The target is a bacterial thioredoxin-like fold domain-containing protein.

Target sequence: MKKIQVLGPGCAKCSQTAEMITAAALKQKVEVEVTKVTDLKVMLSFGILSTPAVVVEGTLVHSGSVPKLEQILDWLKPYPLRRPLVRLRPC

Starting nanobody, numbered sequentially along the chain: QVQLQESGGGLVQAGDSLRLSCAASGRTFGIHRMGWFRQAPGKEREFVAGIFWSIGYPHYADFVKGRFTISRDNVKNTVYLQMNSLKPEDTAVYYCAASDSVTDIRRAERYEYWGQGTQVTVSS

Structure prediction before any mutation:
Amino acid sequence: MKKIQVLGPGCAKCSQTAEMITAAALKQKVEVEVTKVTDLKVMLSFGILSTPAVVVEGTLVHSGSVPKLEQILDWLKPYPLRRPLVRLRPC
Amino acid sequence: QVQLQESGGGLVQAGDSLRLSCAASGRTFGIHRMGWFRQAPGKEREFVAGIFWSIGYPHYADFVKGRFTISRDNVKNTVYLQMNSLKPEDTAVYYCAASDSVTDIRRAERYEYWGQGTQVTVSS
Repeated sequence: MKKIQVLGPGCAKCSQTAEMITAAALKQKVEVEVTKVTDLKVMLSFGILSTPAVVVEGTLVHSGSVPKLEQILDWLKPYPLRRPLVRLRPC
Repeated sequence: QVQLQESGGGLVQAGDSLRLSCAASGRTFGIHRMGWFRQAPGKEREFVAGIFWSIGYPHYADFVKGRFTISRDNVKNTVYLQMNSLKPEDTAVYYCAASDSVTDIRRAERYEYWGQGTQVTVSS
């Protein structure tokens, strides 16, 4: 089961993002746990400057817009995708 | 905090259509999902159709097979279930449900708000 967090203050775009991910997972028959996170400390810990932001399995994969369906489908694949916003991950 | 009122049930013959409505009132701002469940006497409540509220995306149980359509009016805070080509096995009490969460739209235990139900009876 893949854990996906949608980070943001609970705006309309954050709601759309969370619903798009959940709906896409249902259509692809992929089990996911989608949660909305509004805690500022959590958002700052990922270095998030703009919302909605998407964290997949603890890795920030998207921020600053409602993601496109293509992006969501990539996140639902069975193995990790490239992490463009975390290029400087310490290792 | 959220009240749900179903309407549109009744007695019809096989092959007929019915349109169910469910109006939401109260603090509806945070609703992410609304759906329809049904329960025939002596059977477990089962998922019929649901809609993700903000994006308007529907999801249907397999037995629906294109016969039912769920839609919503976000101005009236109302969800509809258009039921076509009704069969006697569709006879049940139909319940409207709503939730503040984005979890699995199909699972009844994941819905916090429920209507009282409307009877749909389909005679052969």

All structures and binding effects here are computed, and none has been measured.

The first mutant is F52M, in CDR2, where the phenylalanine lies against E19, T22, A23 and L26 on a target helix. It is predicted to bind worse than the starting design. No reliable bound arrangement emerges, so the contacts can't say why, but a flexible methionine may be a poor substitute for a broad, rigid ring.

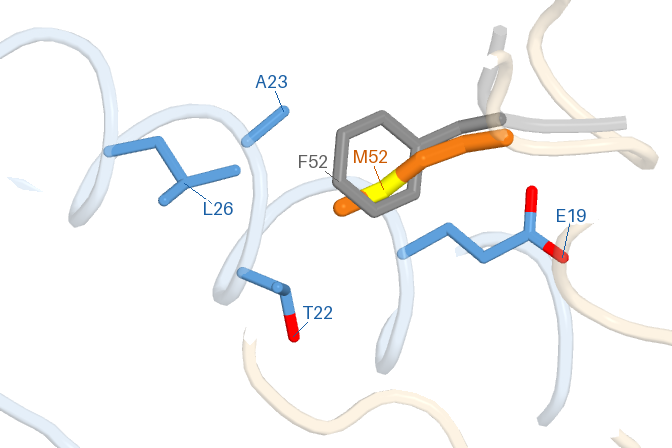
F52M beside target E19, T22, A23 and L26, with the old side chain gray, the new one orange and target residues blue. Here and below, any dashes link polar atoms that lie close in one sampled model; a bond that most other predictions lack is treated as absent in the text.

S54G removes a CDR2 serine that touches target Q16 and hydrogen-bonds to target E19 through both side chain and backbone. The change is predicted to weaken binding. Glycine keeps only the backbone bond, and the binder's neighboring W53 loses its own bond to E19. Losing the hydroxyl and loosening the loop probably both hurt the grip on this glutamate.

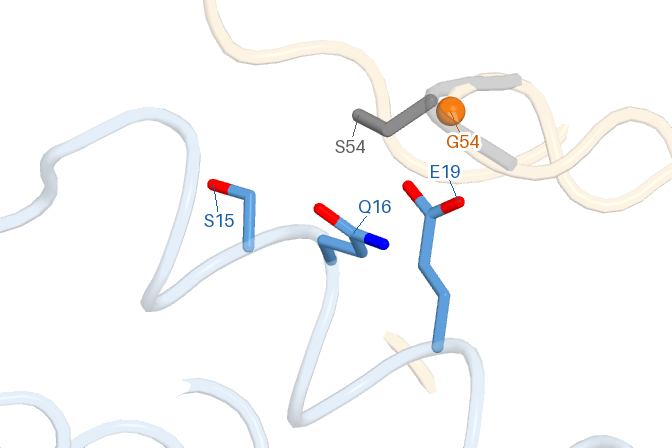
S54G with target S15, Q16 and E19.

Next door, W53L replaces a tryptophan whose contribution is a backbone hydrogen bond to target E19. Predicted binding is about the same, so the starting design stays. Leucine only grazes E19, and the binder's S54 loses target Q16. In CDR3, V102 trades its backbone bond to target T22 for contact with E19 and T22, while T103 bonds to the backbone of target V34. These shifts may cancel out.

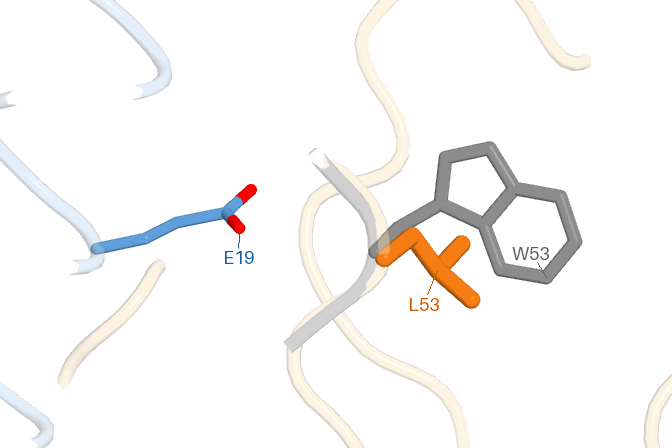
W53L near target E19.

H59M changes a CDR2 histidine resting against target L26. This mutant is predicted to bind better and becomes the current lead. Methionine touches the same leucine, and its nonpolar chain is plausibly a better partner for it. The binder's Y57 also gains contact and a hydrogen bond with target K27, and S54 reaches target S15, although V102 loses target V34.

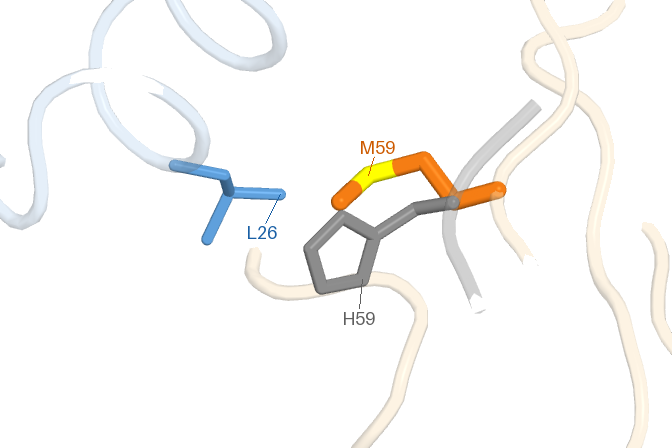
H59M against target L26.

F52N/D104N alters both the phenylalanine on the target helix and a CDR3 aspartate that touches target L26. The pair is predicted to bind far worse, and no dependable pose is found. Putting a small polar residue in place of the ring is a reasonable suspect, given F52M, but this mutant cannot separate the two changes.

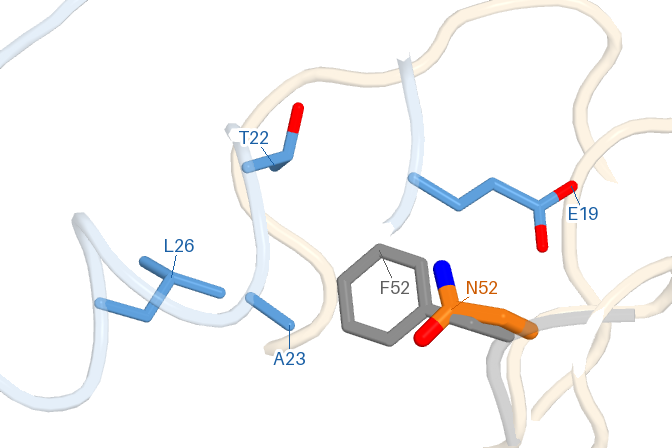
F52N, laid onto the earlier design's pose, with target E19, T22, A23 and L26.

V102L enlarges a CDR3 valine that contacts target A18, E19 and T22, with a backbone hydrogen bond to T22. The prediction shows little difference in binding, and the change is not kept. Leucine holds on to A18 and E19 and reaches V34 on a target strand, but gives up T22, which looks like an even trade.

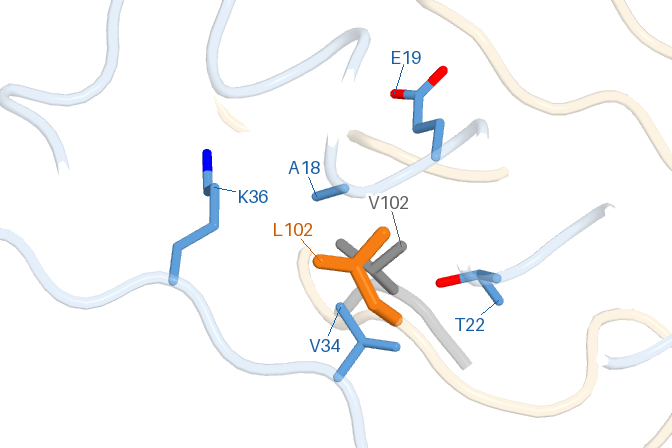
V102L among target A18, E19, T22, V34 and K36.

In CDR2, Y57K replaces the tyrosine that lies along target A23 and K27 and hydrogen-bonds to K27. Binding is predicted to weaken. The new lysine retains only A23, and the binder's H32 loses its close fit against target E19. A positive charge is probably unwelcome beside K27, where tyrosine offered a ring to lean on and an oxygen to bond with.

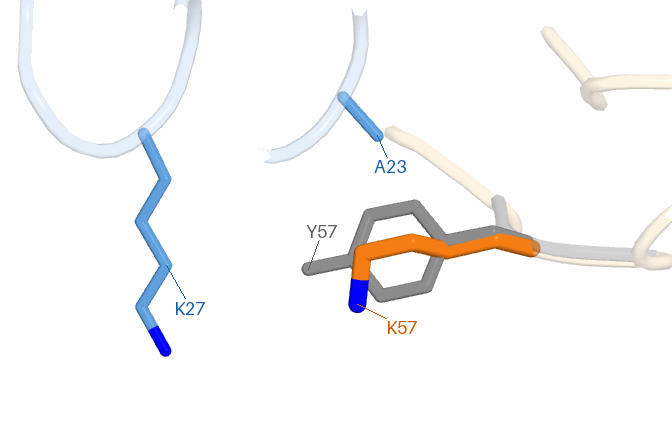
Y57K with target A23 and K27.

D104S shortens the CDR3 aspartate that touches target L26. The mutant is predicted to bind worse. Serine makes no lasting contact with the target, the binder's Y57 lets go of target K27, and V102 swaps target E19 for V34. Serine may be too short to reach L26 and keep this edge of the interface seated.

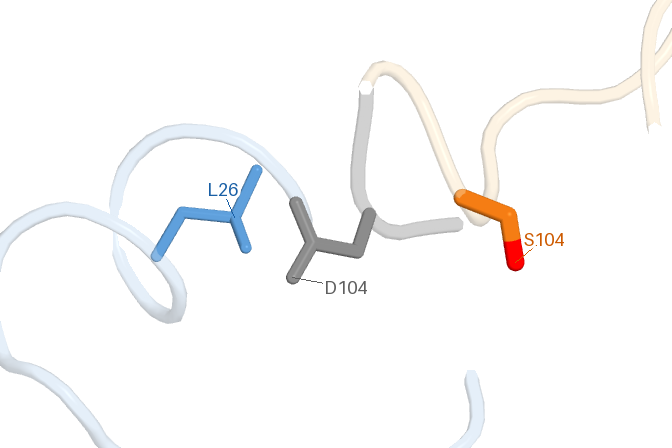
D104S near target L26.

T103G strips the side chain from a CDR3 threonine that only brushes target T22. This is predicted to strengthen binding, and it joins H59M in the current lead. Glycine sits lightly against target T22 and L26, and the binder's V102 regains target V34. Since glycine adds little contact itself, the benefit may come from letting the loop settle more comfortably.

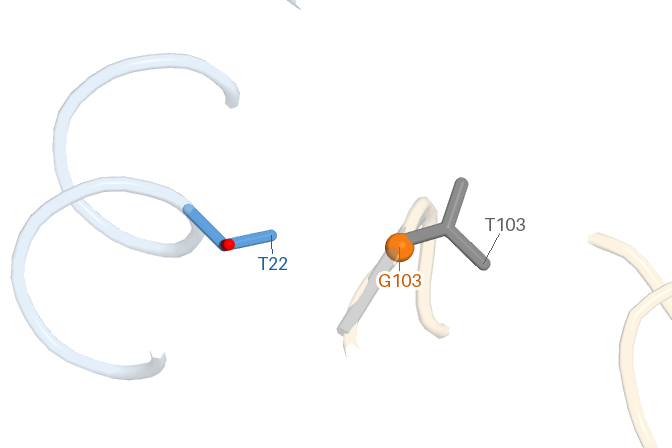
T103G near target T22.

Y57R/G103T replaces the tyrosine on target A23 and K27 and restores threonine where glycine skims T22 and L26. Together they are predicted to weaken binding. Arginine keeps only A23, and threonine brushes only T22. The binder's V102 loses target V34 but recovers its backbone bond to T22, and the binder's R107 forms a salt bridge with target E31. Either change could be responsible, since one puts a positive charge near K27 again and the other undoes a gain.

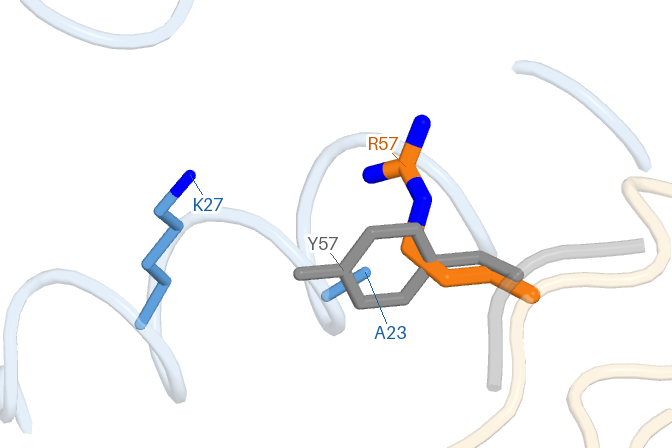
Y57R with target A23 and K27.

R33A/V102L combines a change at a CDR1 arginine that has no stable target contact with one at the valine now touching target A18, E19 and V34. The combination is predicted to bind better, and both changes enter the current lead. Alanine stays clear of the target and leucine touches the same residues as valine, so the contacts don't explain the gain. V102L was neutral earlier, but that was before glycine arrived at 103, so neither change can take sole credit.

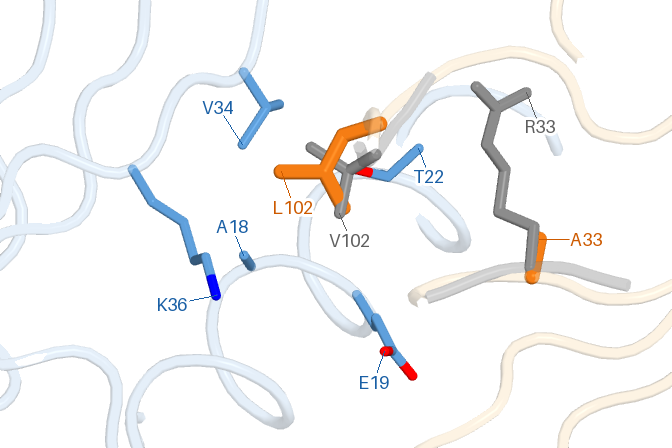
V102L and R33A, with target A18, E19, T22, V34 and K36.

M59H puts histidine back where methionine meets target L26. The reversion is predicted to bind worse. Histidine still touches L26, but the binder's Y57 no longer rests against target K27. This mirrors H59M and suggests that methionine helps partly by positioning the nearby tyrosine.

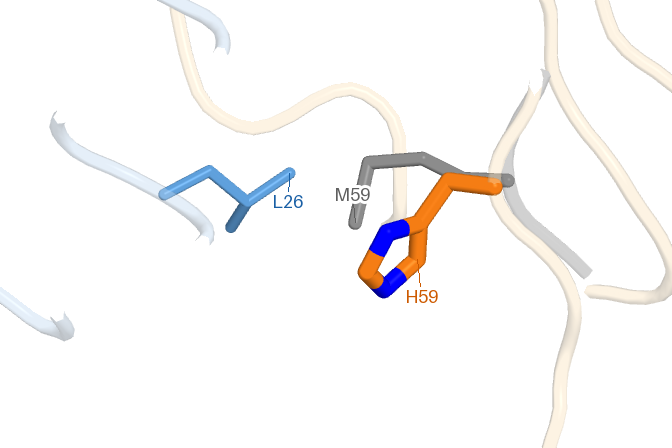
M59H against target L26.

S54H puts a larger polar residue in place of the serine that touches target S15 and Q16 and hydrogen-bonds to E19. Predicted binding hardly moves, and serine stays. Histidine preserves those interactions and also leans on E19. Taken with S54G, this suggests that the ability to hydrogen-bond matters more here than size.

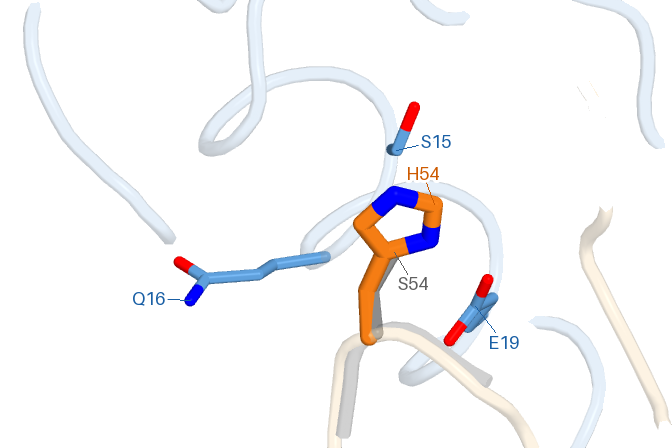
S54H with target S15, Q16 and E19.

I55K/D104M changes the aspartate at target L26 along with a CDR2 isoleucine that covers target Q16, E19 and M20 and bonds to E19 through its backbone. Binding is predicted to be much weaker, and the model cannot place the binder with confidence. Lysine might seem a natural partner for E19, but it could spoil the nonpolar contact with M20. Neither change is tested alone, so the cause stays open.

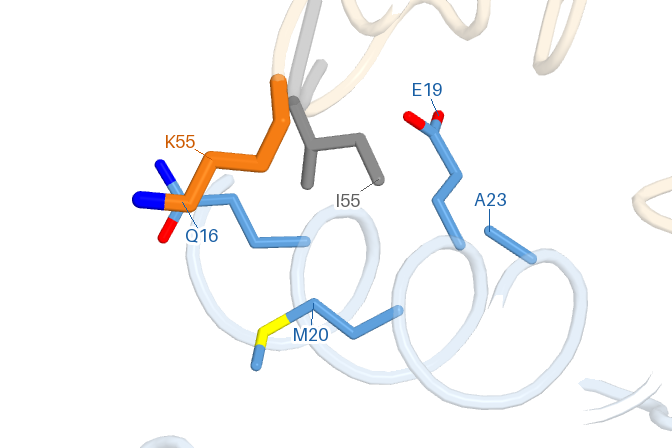
I55K, laid onto the earlier design's pose, with target Q16, E19, M20 and A23.

In CDR1, I31T swaps an isoleucine that makes only glancing contact with target E19. Binding is predicted to be essentially unchanged, so the current lead stands. Threonine is just as peripheral, which probably explains why the added polarity matters so little.

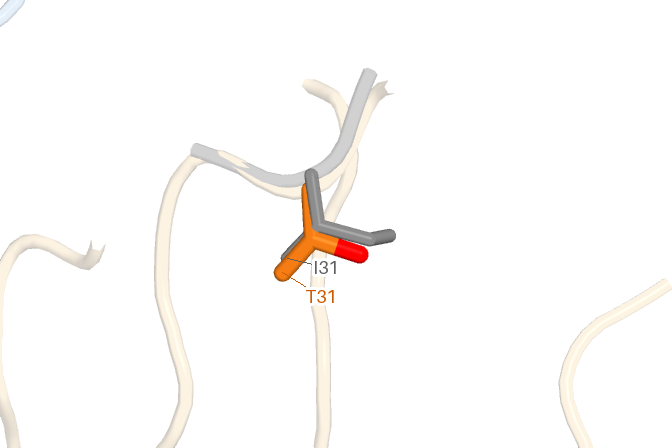
I31T, with no target residue close enough to be drawn.

D104N, this time alone, removes the charge from the aspartate touching target L26. It is predicted to bind about equally well and is not carried forward. Asparagine has a similar shape and keeps the L26 contact that serine lost, so reach seems to count for more than charge. This also points toward F52N as the problem in the earlier pair, though that was on a different background.

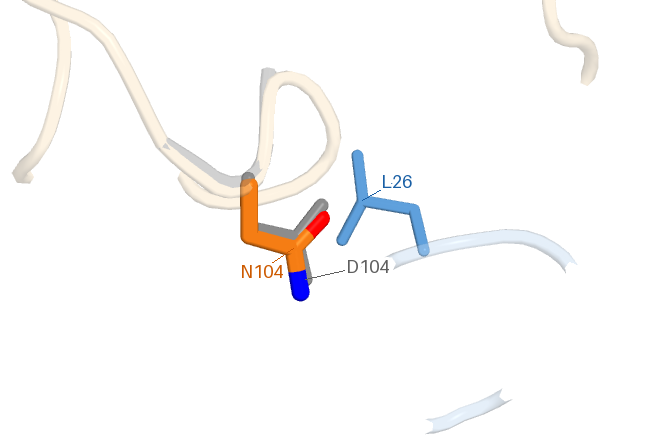
D104N beside target L26.

L102A cuts back the CDR3 leucine that spans target A18, E19 and V34. The predicted result is far worse binding. Alanine reaches only V34, and the binder's S54 loses target S15 and Q16. Valine and leucine both serve here, so the position appears to need enough nonpolar bulk to bridge the target's helix and strand.

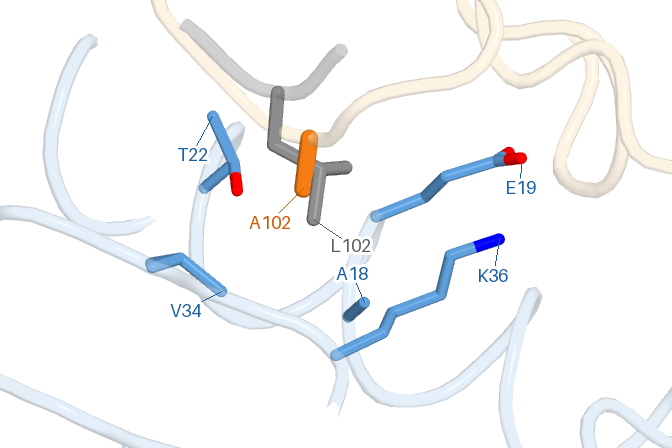
L102A among target A18, E19, T22, V34 and K36.

The best design overall carries R33A/H59M/V102L/T103G. It is predicted to bind far better than the starting nanobody, and its interface is modelled with confidence.

Final sequence: QVQLQESGGGLVQAGDSLRLSCAASGRTFGIHAMGWFRQAPGKEREFVAGIFWSIGYPMYADFVKGRFTISRDNVKNTVYLQMNSLKPEDTAVYYCAASDSLGDIRRAERYEYWGQGTQVTVSS

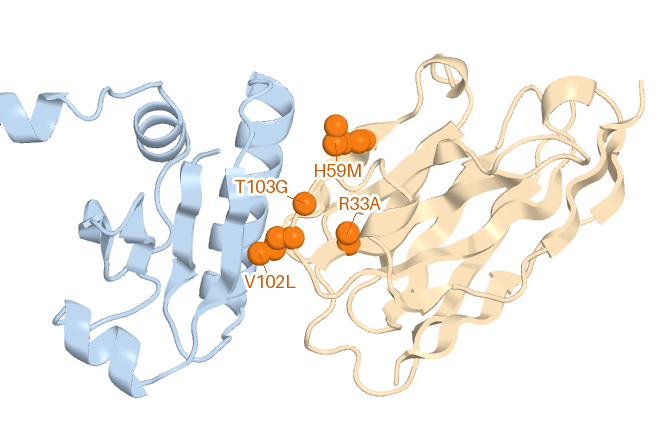
The whole final complex, with the target pale blue, the binder pale orange and side chains that differ from the start as orange spheres.

The predictions favor a binder that covers the target helix from S15 to K27 and surrounds E19 with hydrogen bonds. Those bonds come from the backbone of binder residues 53 to 55, from a polar side chain at 54 (serine or histidine) and from H32, which also bonds to target K36 but was never varied. Along the helix, the favored binder residues are phenylalanine at 52, tyrosine at 57 beside target K27, and methionine at 59 against target L26. The binder's I55 covers target M20 and is best retained on this limited evidence.

In CDR3, the predictions favor leucine or valine at 102 toward target A18 and V34, glycine at 103, and aspartate or asparagine at 104 to reach target L26. Alanine at binder position 33 is supported only together with L102, while 31 and 53 tolerate the changes tried. They argue against losing the ring at 52, placing a positive charge at 57, using glycine at 54, or shrinking 102 to alanine or 104 to serine.